The target is a helix-turn-helix type 11 domain-containing protein from Desulfobacterales.

Target sequence: MSMDQLNKIKEILENHVGKENQISSGDIGPQIGIQEDATHVQVRNLIREAIEKLRIPIGGSSRGYYLIKDEAELKQYTDSIDKRMEKMKKRKEIIEQAFDEYY

Starting nanobody, numbered sequentially along the chain: QVQLQESGGGLVQPGGSLRLSCAASGSTFGIDDMGWYRQAPGKQRELVAAIDYAGNTEYADSVKGRFTISRDNAKNTVYLQMNSLKPEDTAVYYCTAWDLFSGELYWGQGTQVTVSS

Folding the sequences together gives this model.
Amino acid sequence: MSMDQLNKIKEILENHVGKENQISSGDIGPQIGIQEDATHVQVRNLIREAIEKLRIPIGGSSRGYYLIKDEAELKQYTDSIDKRMEKMKKRKEIIEQAFDEYY
Amino acid sequence: QVQLQESGGGLVQPGGSLRLSCAASGSTFGIDDMGWYRQAPGKQRELVAAIDYAGNTEYADSVKGRFTISRDNAKNTVYLQMNSLKPEDTAVYYCTAWDLFSGELYWGQGTQVTVSS
């Protein structure tokens, strides 16, 4: 994956600010030269790299990707992640307790 | 892999109600957004409603006040309560589920909703 593609991702998402202005993987791919069936995988990988390497606060949903515009949107995005993390933590605690009780 | 099982479509008179259901199975741990799109003959597919794992909802303007989306996280199931149905609501309704970790979007096979007198 090239730095040119990552910078294109940045440029595209700067025109898609906020959850109301999302752009789909299918619309991103052609704009960065991705036109094969792998566009969804490649686009998703590029989005992850853009967040990690370019430090762009990109949100995602079933409707596509957007630039997170403010703290309210950030909280909305991270709340979903936090609920997943809490579910994993609870599952771990239950298994640990069950092991201790069984033996 | 995630499989989506839709139910609840059918024929209904204007002003009537239907409740759509969609259960996700398979590798569902990362499923966040679930929702409904619809496609009428000759039209582009459009979002109807979406709900994330935390319970935040979004609706198309054309269905606000008439449709209600909800979910049961324990069952990985999303519901669409459709009230005050209009002929304009006639479409194939597709369930969707979005995996937060992979970014993959899964689609159901679609269920027909027909509103006709």

All structures and binding effects here are computed estimates that only experiments could confirm.

The first mutant carries I31→F and D32→Y in the nanobody's CDR1. In the parent, the best design so far, the I31 backbone hydrogen-bonds to target R84, while D32 forms a salt bridge with that arginine and a hydrogen bond with target S80. With both edits, modelled binding drops sharply, and no reliable pose emerges. Losing the negative charge beside R84 is a plausible cause, though either new ring could contribute.

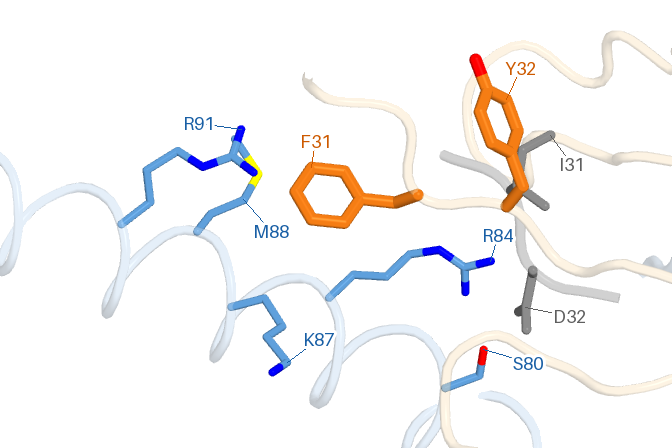
I31→F and D32→Y near target S80, R84 and M88, with old side chains in gray, new ones in orange and target residues in blue. Throughout, dashed lines are the polar contacts of just the one model drawn; a bond that most other predictions lack is treated as absent in the text.

The next mutant pairs I31→Y with N56→T in CDR2, where the asparagine rests against target Q76. The predicted consequence is roughly preserved binding, and the parent stays. Y31 and T56 only graze target R84 and Q76, respectively. New contacts from binder F29 and G30 may offset losses at D32, W98 and L105. Since position 31 tolerates a ring here, suspicion for the previous drop shifts toward D32→Y.

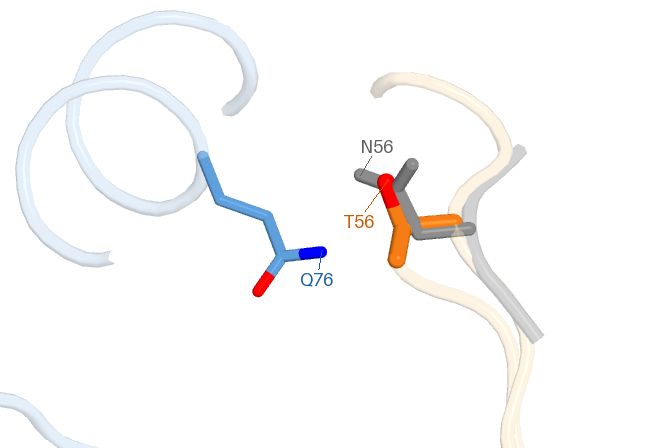
N56→T beside target Q76.

W98→L and G103→A both lie in CDR3. W98 covers target G60, S61 and S62 and hydrogen-bonds to the S61 backbone, whereas G103 just brushes target R44 and Y65. This mutant's predicted affinity is far lower than the parent's, and its placement is uncertain. Leucine has neither the broad face nor the hydrogen-bond donor of tryptophan, which could explain the loss, but the pair does not separate the edits.

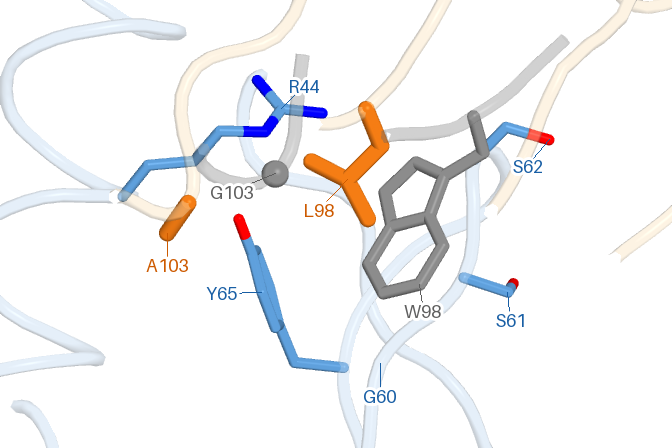
W98→L and G103→A with target R44, G60, S61, S62 and Y65.

Another mutant combines G103→L, at that lightly touching glycine, with F29→L in CDR1. F29 lies against target M88, and its backbone hydrogen-bonds to target R84. Following these edits, the complex shows impaired binding in the prediction, with no dependable geometry. Leucine may cover the methionine less well than a ring does, or may be a poor neighbour for the charged R44.

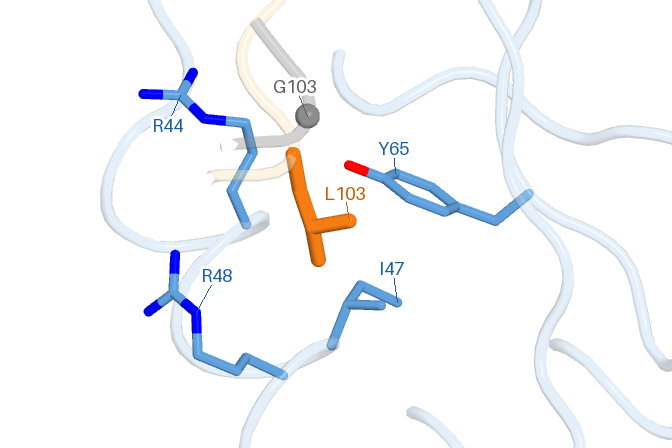
G103→L among target R44, I47, R48 and Y65.

W98→L is next tried with S102→Q. The tryptophan spans target G60 to S62, and S102 in CDR3 hydrogen-bonds through its backbone to target R44. Computed binding falls steeply, and the model cannot settle on a pose. Glutamine could in principle keep a backbone bond, so the missing tryptophan, shared with an earlier large loss, is the stronger suspect.

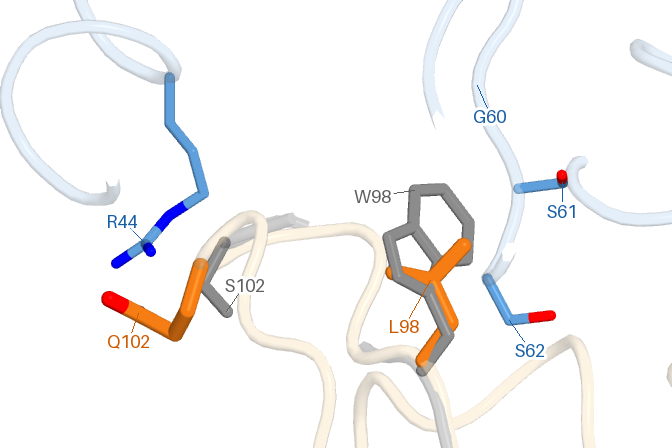
W98→L and S102→Q overlaid on the parent's pose, with target R44 and G60 to S62.

In CDR2, N56→H replaces the residue touching target Q76, and E58→D shortens the acid that forms a salt bridge with target R63. The result is stronger predicted binding, and this mutant becomes the parent. H56 contacts both Q76 and target D79, hydrogen-bonding to the latter, and D58 keeps the salt bridge, although binder A54 loses touch with target K83. The histidine's added reach is a reasonable explanation, but neither edit is tested alone.

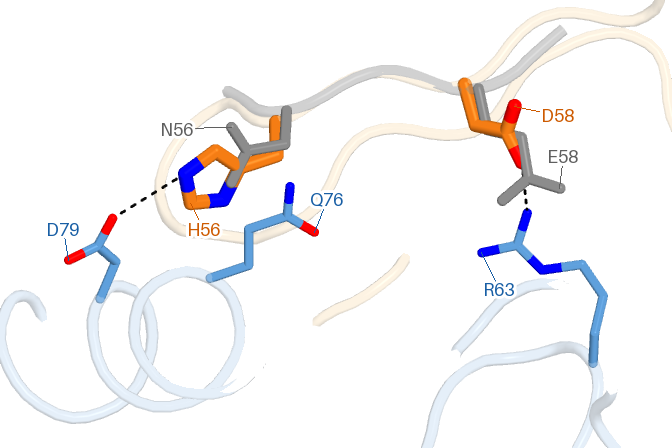
N56→H and E58→D with target R63, Q76 and D79.

Y53→N, also in CDR2, removes a ring that lies against target K83 and R84. The mutant's affinity is predicted to be lower than the parent's, and no trustworthy pose is found. An aromatic ring can nestle along the hydrocarbon stems of lysine and arginine. In this parent, the small amide apparently does not make up for that packing.

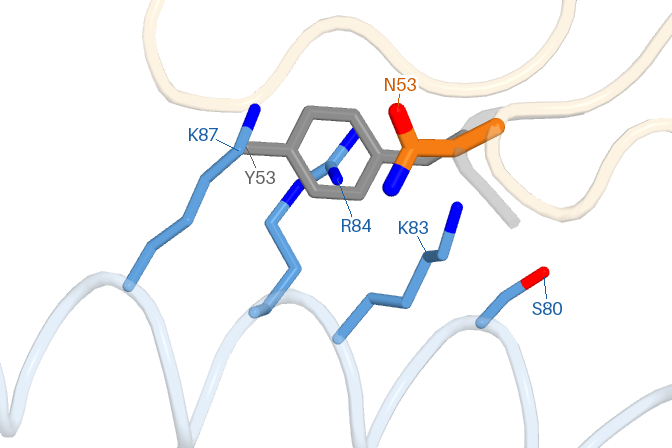
Y53→N beside target S80, K83, R84 and K87.

W98→H and S102→W alter the ring over target G60 to S62 and the residue whose backbone bonds to target R44. After these edits, modelled binding is severely impaired and the pose is unresolved. Histidine retains a ring and a hydrogen-bond donor but may be too small to replace tryptophan. The added bulk at position 102 could also be responsible.

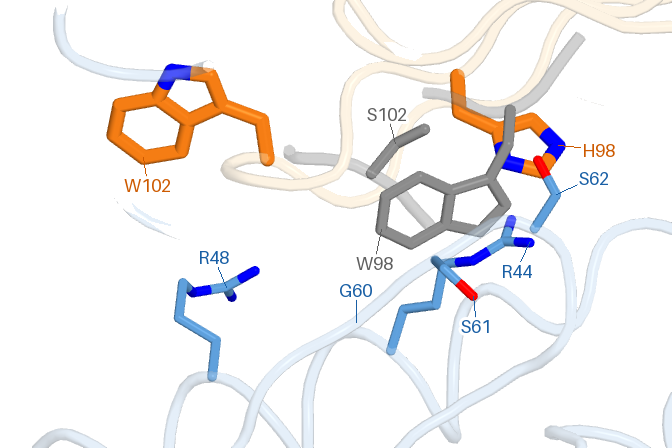
W98→H and S102→W with target R44, R48 and G60 to S62.

The following mutant has Y53→R and L100→Y. Y53 leans on target K83 and R84, and L100 in CDR3 sits against target Y77 and I81. Binding drops greatly, according to the model, which offers no firm pose. Arginine would bring positive charge to an already positive patch, and tyrosine may not fit the hydrophobic spot that leucine occupies.

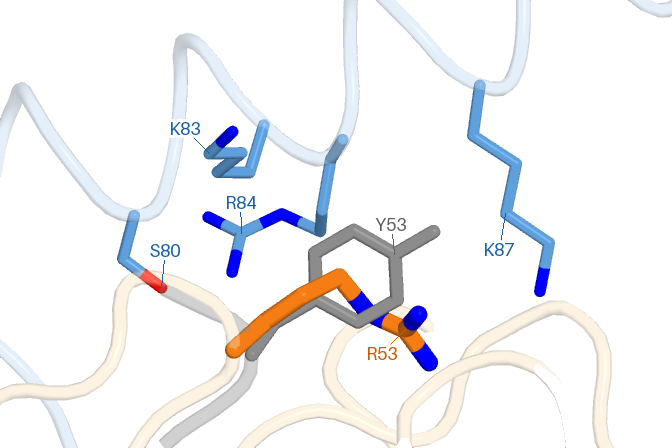
Y53→R near target S80, K83, R84 and K87.

D33→L in CDR1 and D58→S in CDR2 replace the two acids that form salt bridges with target R63. D33 also touches target S61 and hydrogen-bonds to the side chain and backbone of target S62. The computed consequence is much weaker binding, without a credible pose. The likely reason is that R63 loses both its charge partners, while leucine cannot supply the hydrogen bonds to S62.

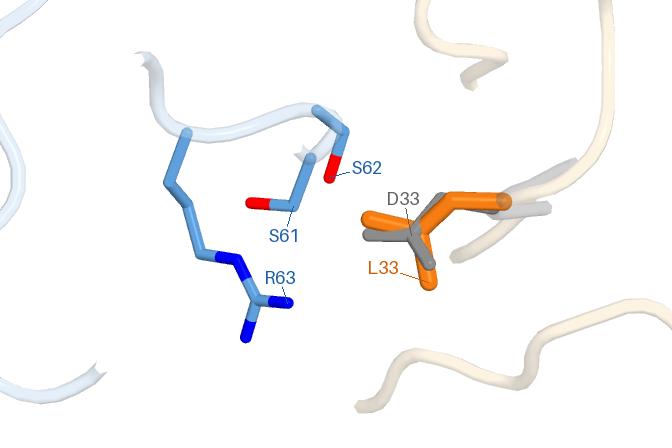
D33→L overlaid on the parent's pose, with target S61, S62 and R63.

A54→K lengthens a small CDR2 side chain that now sits against target D79 and S80. Predicted affinity is far below the parent's, and the binder cannot be placed with confidence. Although lysine might seem a partner for D79, the alanine lies close to the target helix, and a long side chain probably has too little room.

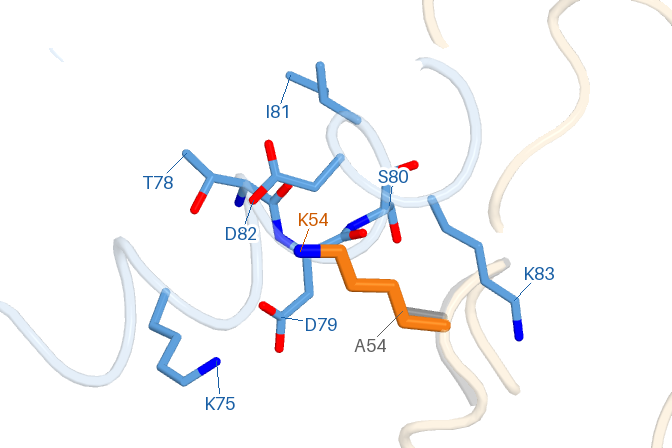
A54→K overlaid on the parent's pose, near target D79, S80 and K83.

D33→E adds one methylene to the acid that engages target S61, S62 and R63. Following this edit, the complex shows improved binding in the model, and the mutant becomes the parent. E33 keeps both hydrogen bonds to S62, though contacts with S61 and R63 are not seen in this structure. Binder framework residue Y37 now touches S62 and hydrogen-bonds to it. The longer acid may let the serine settle between the two binder residues.

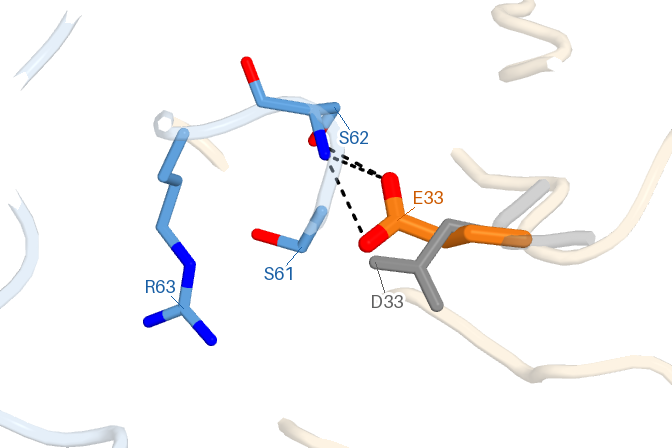
D33→E beside target S61, S62 and R63.

Y53→R is now combined with D58→V, replacing the ring against target K83 and R84 and the acid paired with target R63. Modelled binding declines sharply. R53 ends up close to the like-charged R84, and V58 touches R63 without a salt bridge. Binder Y37 loses target S62 and binder D32 loses its bond to target S80, despite some new contacts elsewhere. Both edits appear to worsen the charge match, so the blame cannot be assigned to one.

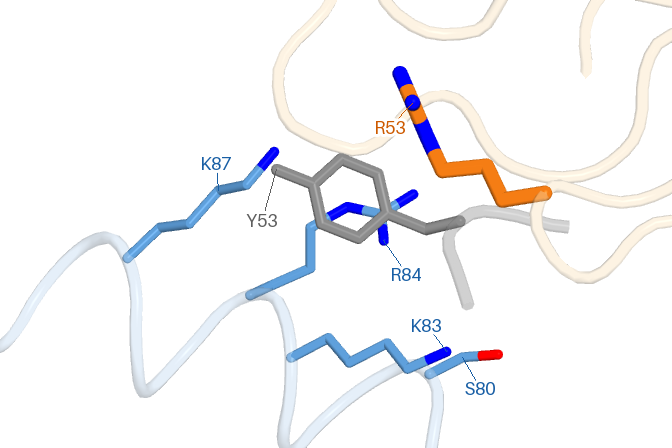
Y53→R with target S80, K83, R84 and K87.

W98→L is then made alone, at the tryptophan covering target G60 to S62. The consequence is greatly weakened predicted binding. L98 reaches only S61 and makes no hydrogen bond to its backbone. Neighbouring contacts rearrange, and binder H56 loses its bond to target D79. This isolates the tryptophan's importance: its flat ring and NH group seem well matched to small residues that leave their backbone exposed.

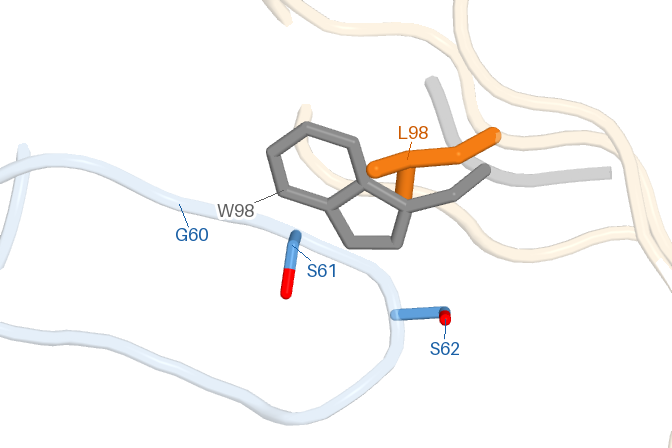
W98→L over target G60, S61 and S62.

A54→Y puts a ring in place of the methyl group next to target D79 and S80. The mutant's computed affinity is much lower than the parent's. Y54 keeps both contacts and adds target K83, so the contacts alone do not explain the loss. Together with the lysine result, it suggests that this position needs to stay small.

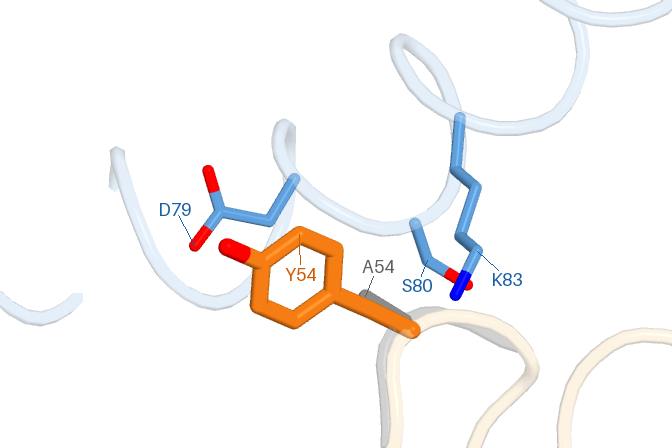
A54→Y against target D79, S80 and K83.

S102→V changes the CDR3 residue whose backbone hydrogen-bonds to target R44. With this edit, the complex shows impaired binding in the prediction. The bond to R44 survives, but more distant hydrogen bonds vanish, from binder I31, D52 and H56 to target R84, S80 and D79, respectively. A branched side chain may shift the loop and with it the binder's seating, though the local contacts show no cause.

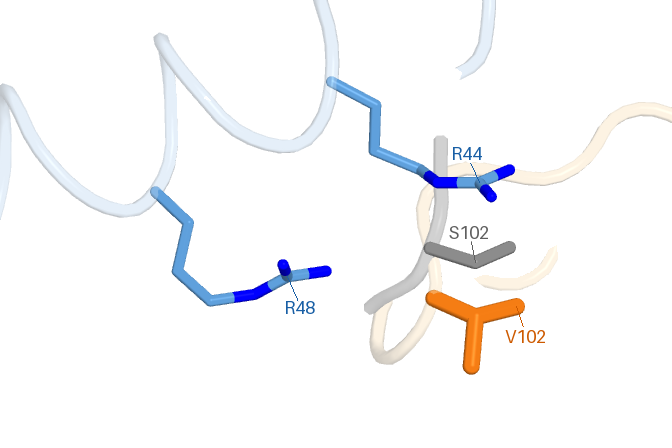
S102→V near target R44 and R48.

L105→M replaces a CDR3 leucine that touches target S62. Binding falls substantially, according to the model. M105 still touches the serine, but binder E33 and Y37 no longer pack against it, while the Y53 backbone gains a bond to target S80. The more flexible methionine may support the cluster around S62 less well, although these modest changes hardly account for so large a loss.

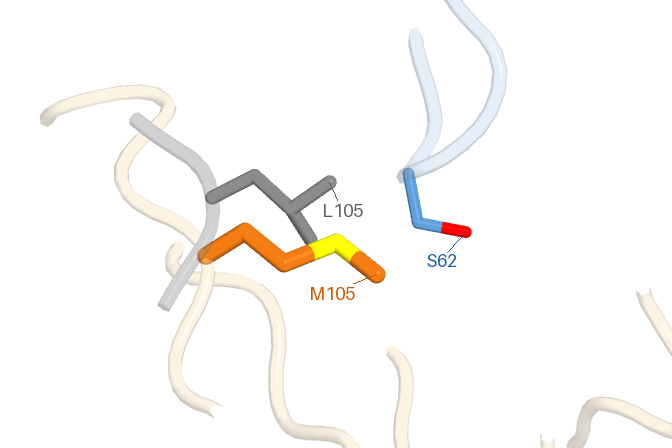
L105→M beside target S62.

F29→L and Y53→P remove two rings, one against target M88 and the other against target K83 and R84. The predicted consequence is much weaker binding, with no convincing pose. Besides the lost aromatic surface, proline may distort the CDR2 backbone. Both mutants containing F29→L fare poorly, but each carries a second edit.

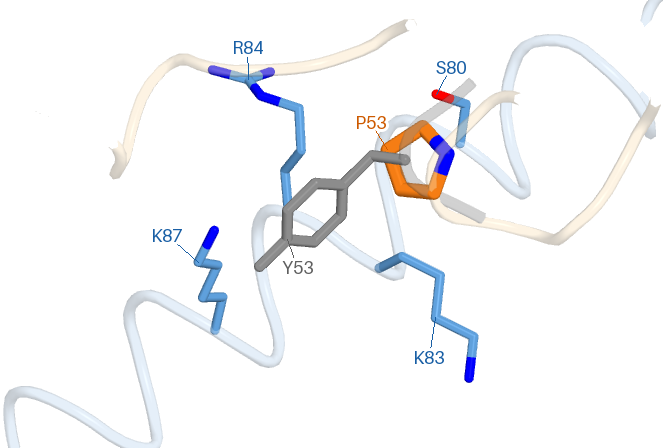
Y53→P near target S80, K83, R84 and K87.

Y53→N is next paired with G103→E. The tyrosine rests on target K83 and R84, and the glycine scarcely reaches target R44 and Y65. This mutant's predicted affinity is higher than the parent's, and both edits are kept. N53 hydrogen-bonds to the side chain and backbone of target S80 and touches K83. E103 lies against R44 and Y65 and hydrogen-bonds to the latter. Binder D99 and D58 gain salt bridges to target R84 and K19, respectively, and the F29 backbone bonds to target K87. Some contacts go, including the bonds from binder I31 to R84 and D32 to S80. Since Y53→N alone hurt an earlier parent, its value seems to depend on context, perhaps on E103 anchoring CDR3 or on the intervening D33→E.

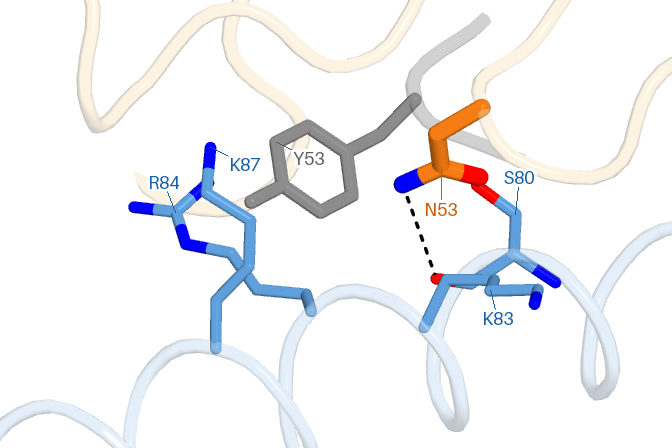
Y53→N with target S80, K83, R84 and K87.

This mutant is the best design overall. It carries D33→E, Y53→N, N56→H, E58→D and G103→E, has a confidently modelled interface, and is predicted to bind far better than the starting nanobody. In its final model, E33 also forms a salt bridge with target R63.

Final sequence: QVQLQESGGGLVQPGGSLRLSCAASGSTFGIDEMGWYRQAPGKQRELVAAIDNAGHTDYADSVKGRFTISRDNAKNTVYLQMNSLKPEDTAVYYCTAWDLFSEELYWGQGTQVTVSS

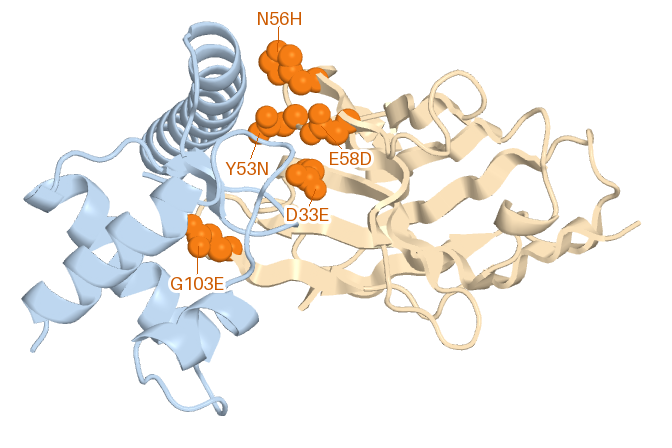
The whole final complex, with the target pale blue, the binder pale orange and the side chains that differ from the start as orange spheres.

For this target, the predictions favor a binder that answers a largely positive surface with well-placed acids. Binder D32 and D99 pair with target R84, E33 and D58 with target R63, and D58 also with target K19. Glutamate is preferred to aspartate at binder position 33, where it joins Y37 in hydrogen-bonding to target S62. Another glutamate at 103, against target R44 and Y65, is supported only in combination with N53.

The predictions also favor tryptophan at binder position 98 over target G60 to S62, with leucine at 105 alongside. Along the target helix, they favor alanine at binder 54 and histidine at 56 near target Q76 and D79, the latter tested only with D58. Position 53 takes either tyrosine against the basic side chains or, in the final context, asparagine bonded to target S80. Binder F29 against target M88 and L100 against target I81 are worth keeping, though neither is changed alone, and serine is preferred to valine at 102. The changes to avoid are removing the acids, shrinking W98, enlarging A54 and placing positive charge beside target K83 and R84.